Side-chain replacements in a nanobody against a DUF2147 protein

A methionine sat beside an aspartate in a short helical stretch of the target, placing a flexible, oily side chain next to a negative charge. The target was a DUF2147 domain-containing protein from Alphaproteobacteria, and the binder was a nanobody of 115 residues.

Target sequence: MKPCSLPIAAASLLALCWPAAASAEPYYGLWRNPKDSVRVRTHPCGARLCGTVEWANDKAKADAREGGTENLVGTELFRDFRPGKNDIWRGKVFVPDMNKTFSGTLTVTDGGGTLRARGCLFAGVGCKSQYWTRIDEAAPR

Starting nanobody: QLQLVESGGGLVQAGGSMRLSCAASRNIDFLIVGWHRQAPGKQRELVAKILFTVTKYADSVKGRFTISRDNTKNTVYLQMNSLKVEDTAVYYCAAKFGNFSDEYWGQGTQVTVSS

Every structure and outcome here came from computation, and none from a laboratory measurement. Residues are numbered sequentially along each chain, not by an antibody scheme. Each trial made replacements in the best design so far, called the incumbent, and was compared with it. The first incumbent was the starting nanobody, which could not be placed on the target with confidence.

Trial 1 combined F30W in the binder's CDR1 loop with I50F in CDR2. Neither old residue had dependable contacts. Per the run, the pair appeared to compromise predicted binding. The variant's placement was also uncertain, so contacts could not explain the result, and neither replacement could be blamed alone.

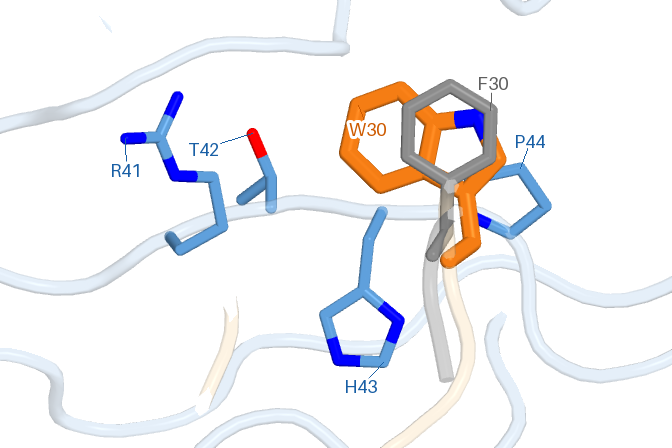
F30W near target R41, T42, H43 and P44, with the old binder laid onto the new pose, the old side chain gray, the new one orange and target residues blue. In every panel, a dashed line is a polar contact in that particular model; only those that persist from model to model count as bonds in the text.

Trial 2 made F97D and N99S in CDR3, where the old residues likewise had no assignable partners. The bottom line was greatly improved predicted binding, and this variant became the incumbent. Binder D97 now lay against target K128 and formed a salt bridge with it, while binder S99 hydrogen-bonded to the target's own D97. These complementary polar pairings plausibly settled the loop, though their separate shares were unknown.

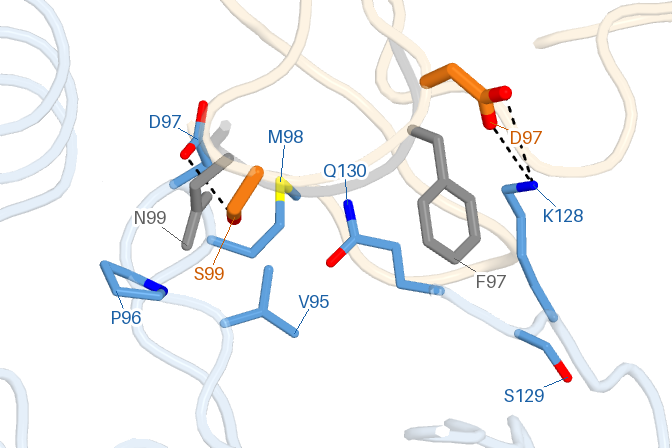
F97D and N99S with target residues including D97, M98, K128 and Q130.

Trial 3 made I50M in CDR2, where the isoleucine only grazed target M98. Per the model, I50M probably impaired recognition of the target. Methionine made the same marginal contact, but target D97 lost its salt bridge with binder K49 and its hydrogen bond with binder S99. The branched isoleucine may have helped hold other residues in position.

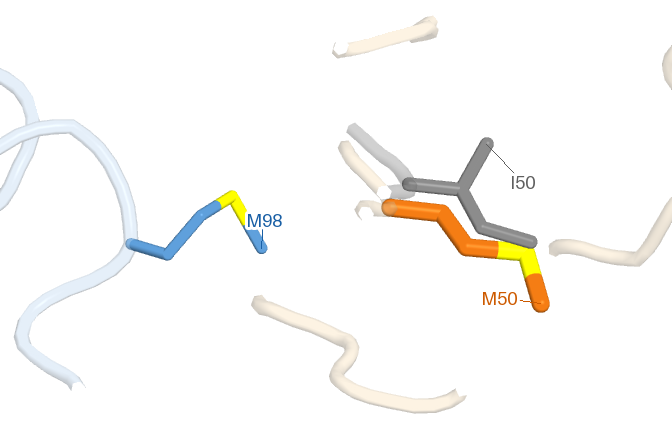
I50M beside target M98.

Trial 4 paired K49H with K56H in CDR2. Binder K49 had formed salt bridges with target E66 and D97, hydrogen-bonded to the latter's backbone and rested on target M98. Binder K56 had touched target G67 and hydrogen-bonded to its backbone. The short version was much worse predicted binding. The nanobody no longer had a reliable placement. Histidine is shorter than lysine and mostly uncharged, so it probably suited this acidic patch poorly.

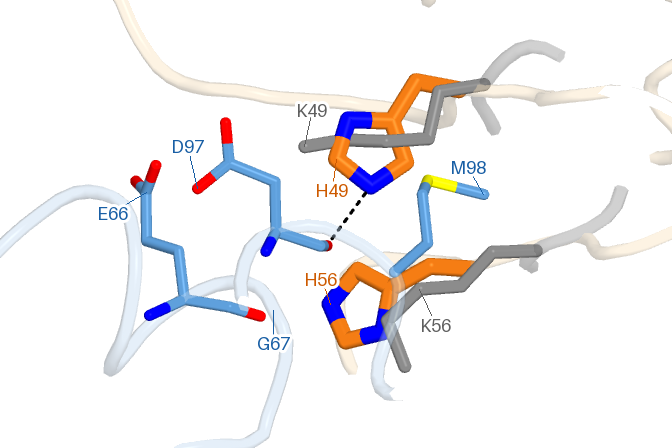
K49H and K56H with target E66, G67, D97 and M98.

Trial 5 made D97V in CDR3, replacing the aspartate paired with target K128. Per the run, D97V appeared to compromise predicted binding severely. No trustworthy arrangement of the complex remained. Valine cannot form a salt bridge, and its branching close to the backbone may also have constrained the loop.

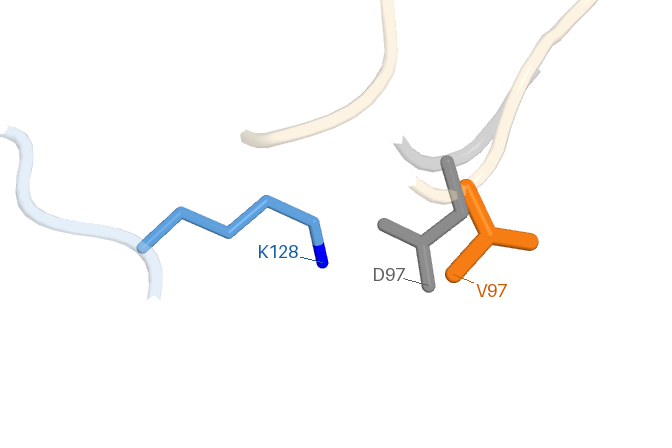
D97V near target K128.

Trial 6 combined F30T in CDR1 with D97L in CDR3. Binder F30 had lain across target G126, C127 and K128, and binder D97 had bridged to that same lysine. The bottom line was essentially unaffected predicted binding, so the incumbent stayed. Both new residues made backbone hydrogen bonds to target K128, and the threonine also packed against it. Binder F52 shifted from target L121 to G126 and C127, while target D97 lost its salt bridge with binder K49 and its bond with binder S99. The binder's aspartate was therefore dispensable in this setting, although one replacement may have offset a cost of the other.

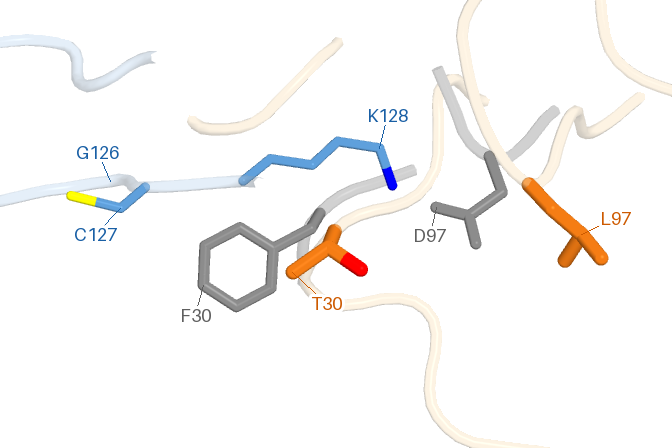
F30T and D97L with target G126, C127 and K128.

Trial 7 made E103T in CDR3. The glutamate had formed a salt bridge with target K59 but also sat near the negatively charged target D63. Per the model, E103T probably enhanced recognition of the target, and it was carried forward. Binder T103 hydrogen-bonded to target K59, and binder S101 gained a backbone hydrogen bond to it. Binder K49 lost its bridge to target D97, and binder D102 its packing against target K35. A neutral hydroxyl seemingly kept a useful partner while removing repulsion, which shows why a salt bridge must be judged with its neighbours.

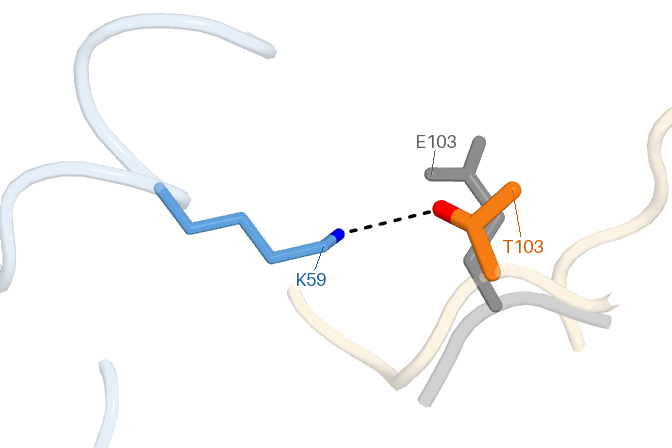
E103T beside target K59.

Trial 8 made K56H alone, at the CDR2 lysine resting against target G67. The short version was likely worse binding in the prediction. Histidine still touched that glycine, binder F100 gained contact with target D63, and binder K96 no longer sat close to target K59. These changes did not explain the decline, though losing a positive charge near an acidic helix may have mattered.

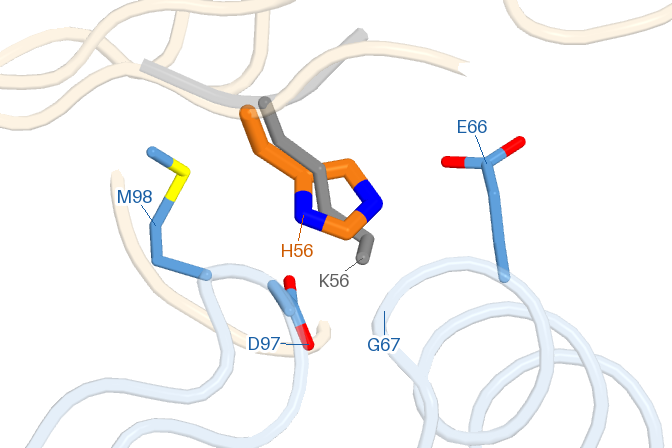
K56H with target E66, G67, D97 and M98.

Trial 9 made S101Q in CDR3, where the serine had a backbone hydrogen bond to target K59. Per the run, S101Q appeared to compromise predicted binding. Glutamine kept that bond, so the contacts offered no explanation. Possibly the loop accommodated a small side chain more easily.

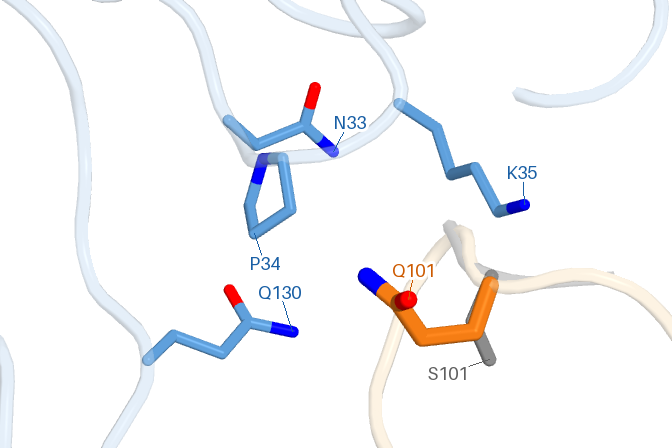
S101Q with target N33, P34, K35 and Q130.

Trial 10 made F30L in CDR1, replacing the ring that covered target G126, C127 and K128. The bottom line was about the same predicted binding, and the incumbent remained. Leucine touched target L121, G126 and K128 and made a backbone hydrogen bond to the last, while binder S101 and T103 lost their bonds to target K59. Gains and losses may have cancelled, and an aromatic ring seemed unnecessary here.

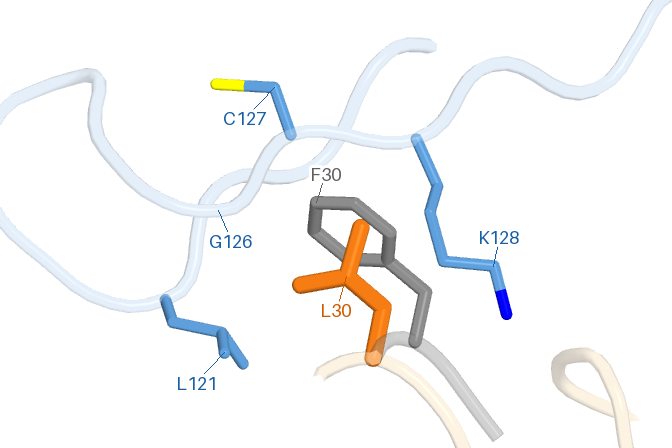
F30L with target L121, G126, C127 and K128.

Trial 11 made F30T alone, again removing the ring from target G126, C127 and K128. Per the model, F30T probably enhanced recognition of the target, and the variant became the incumbent. Threonine both packed against target K128 and hydrogen-bonded to it. Binder F52 traded target L121 for C127, and binder L51 lost contact with target F102. Since leucine had brought no gain, the benefit plausibly came from a small polar side chain suited to the lysine.

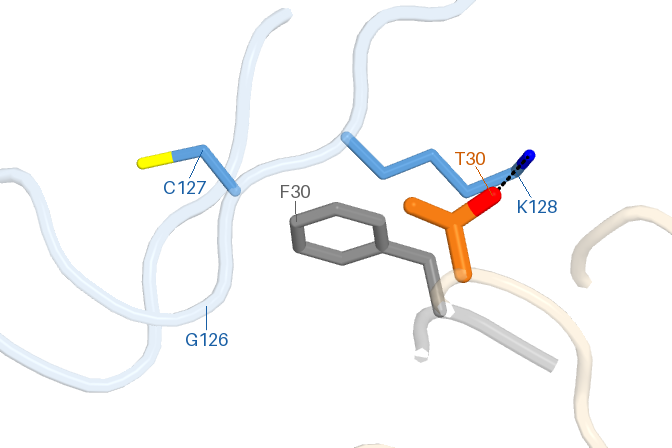
F30T with target G126, C127 and K128.

Trial 12 made F52Y in CDR2, where the phenylalanine nestled against target F102, G126 and C127. The short version was much worse predicted binding. Tyrosine touched target F102, L121 and G126 and hydrogen-bonded to the glycine's backbone, and binder V54 reached target F102. However, the ring left target C127, and binder T30 lost its hydrogen bond to target K128. Accommodating the added hydroxyl may have displaced contacts worth more than the new bond.

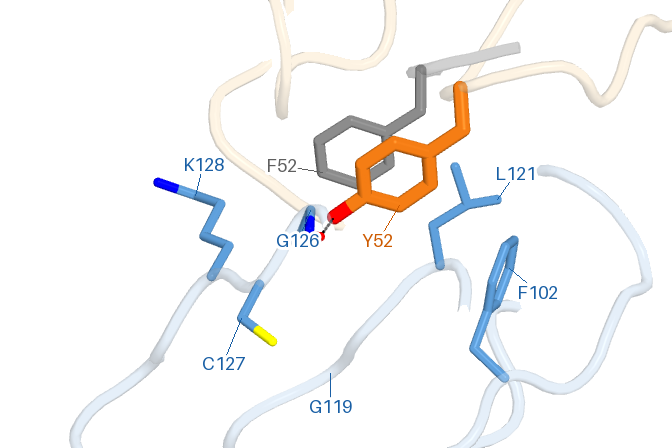
F52Y with target residues including F102, L121, G126 and C127.

Trial 13 made V54E in CDR2, where the valine leaned on target M98 and K100. Per the run, V54E appeared to compromise predicted binding. Glutamate formed a salt bridge with target K100 and touched target F102, but left the methionine. Binder L51 and F52 gained contact with target F102 and L121 respectively, while binder T30 lost its bond to target K128. The new charge pair probably did not repay the cost of putting a carboxylate beside nonpolar residues.

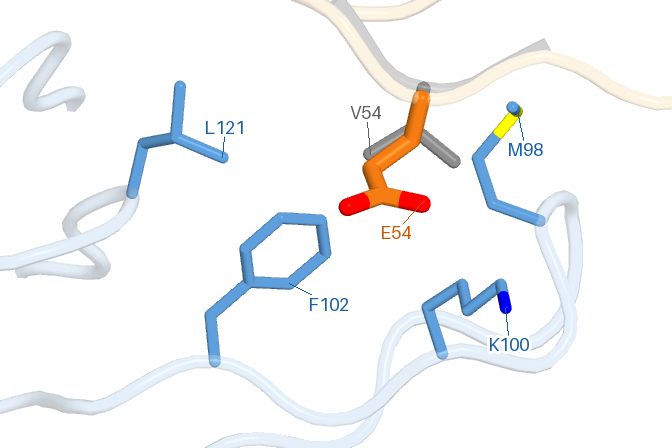
V54E with target M98, K100, F102 and L121.

Trial 14 made K96R in CDR3. The lysine had bridged to target D63 and D97 while lying near the positive target K59. The bottom line was essentially unaffected predicted binding, so lysine was retained. Arginine kept those interactions, including the unfavorable neighbour, and added a salt bridge with target E66. Either long, positive side chain seemed sufficient.

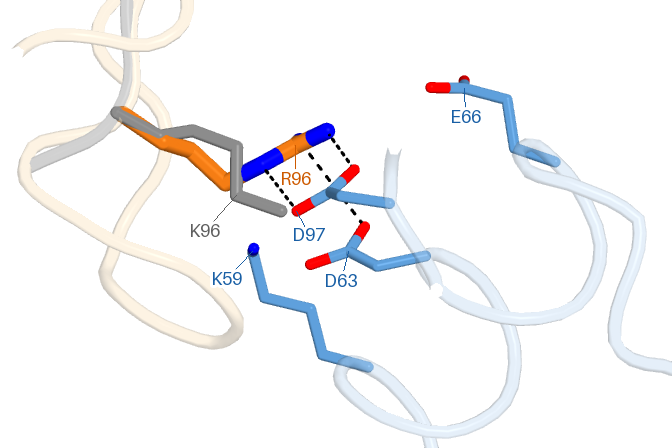
K96R with target K59, D63, E66 and D97.

Trial 15 made F52L, at the CDR2 ring touching target F102, G126 and C127. Per the model, F52L probably impaired recognition of the target. Leucine contacted target L121 and G126 instead. Binder L51 and V54 picked up target F102, but binder T30 lost its bond to target K128. Hydrophobicity alone apparently could not substitute for the ring's size and flat shape.

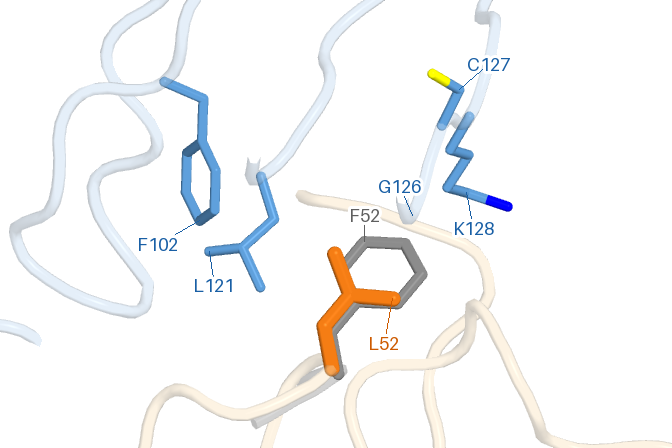
F52L with target F102, L121, G126, C127 and K128.

Trial 16 made F52K, taking the same ring away from target F102, G126 and C127. The short version was likely worse binding in the prediction. Lysine lay against target L121 and G126, binder V54 reached target F102, and the bond between binder T30 and target K128 disappeared again. Tyrosine, leucine and lysine all lost that bond and the contact with target C127, suggesting that the exact fit of phenylalanine helped position CDR1.

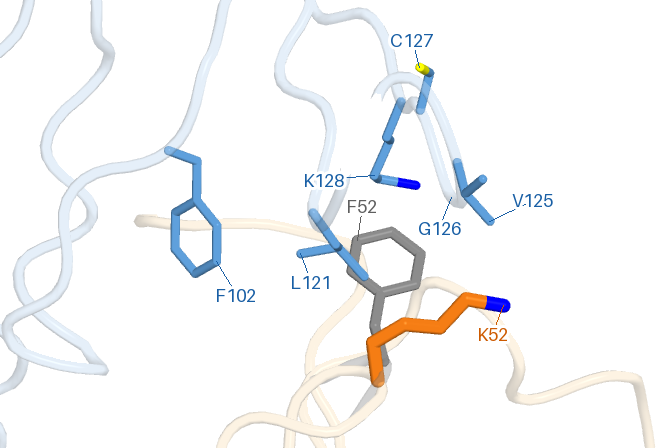
F52K with target residues including F102, L121, G126 and C127.

Trial 17 made K96H, at the CDR3 lysine bridging target D63 and D97. Per the run, K96H appeared to compromise predicted binding severely. Histidine merely touched target D97, with no salt bridges. Binder I32 gained contact with target M98, and binder S99 gained hydrogen bonds with target N33 and Q130, while binder T30 lost its bond to target K128. Taken with the tolerance for arginine, this suggested a need for positive charge and reach.

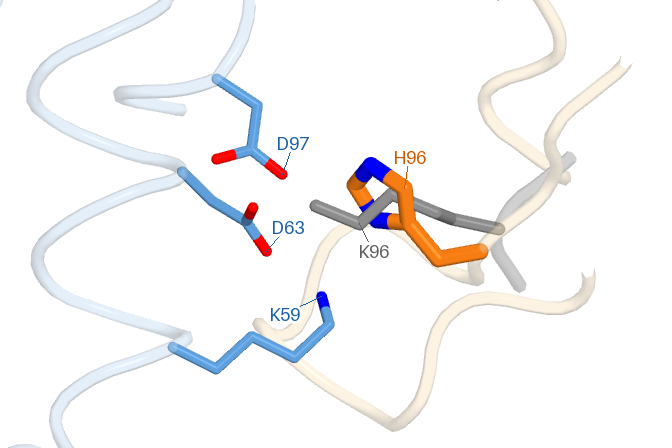
K96H with target K59, D63 and D97.

The best design overall was the incumbent from trial 11, carrying F30T, F97D, N99S and E103T. It ranked far above the start, and its interface was predicted with confidence.

Final nanobody: QLQLVESGGGLVQAGGSMRLSCAASRNIDTLIVGWHRQAPGKQRELVAKILFTVTKYADSVKGRFTISRDNTKNTVYLQMNSLKVEDTAVYYCAAKDGSFSDTYWGQGTQVTVSS

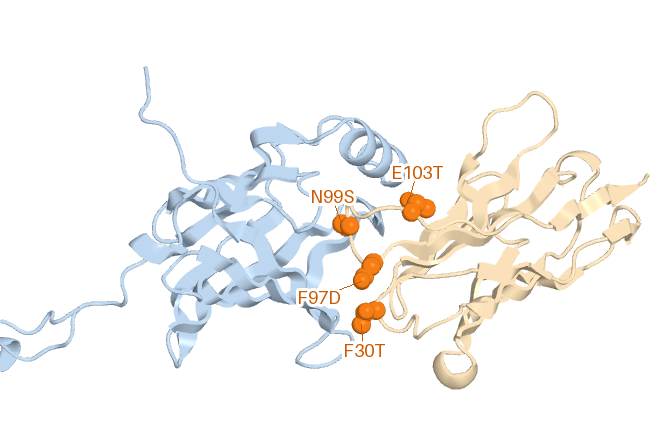
The whole final complex, with the target pale blue, the binder pale orange and side chains that differ from the start as orange spheres.

The predictions favored long, positive side chains facing the target's acidic patch, with binder K49 at target E66 and lysine or arginine at binder position 96 reaching target D63 and D97. Lysine was also preferred at binder position 56. Target K128 was best served by threonine at binder position 30 and aspartate at 97. Near target K59, serine at binder position 101 and threonine at 103 fared better than glutamine and glutamate respectively.

The modelled nonpolar contacts centred on binder L51 and V54 against target M98, and on binder F52 against target F102, G126 and C127. Binder F100 lay among target V38, A60, L72 and P96, although neither it nor binder L51 was varied. Within the binder, the predictions argued against histidine for the interface lysines, valine at 97, methionine at 50, glutamate at 54 and every tested substitute for F52. They favored preserving the fit of the whole interface over adding a hydrogen bond or salt bridge that disturbed it.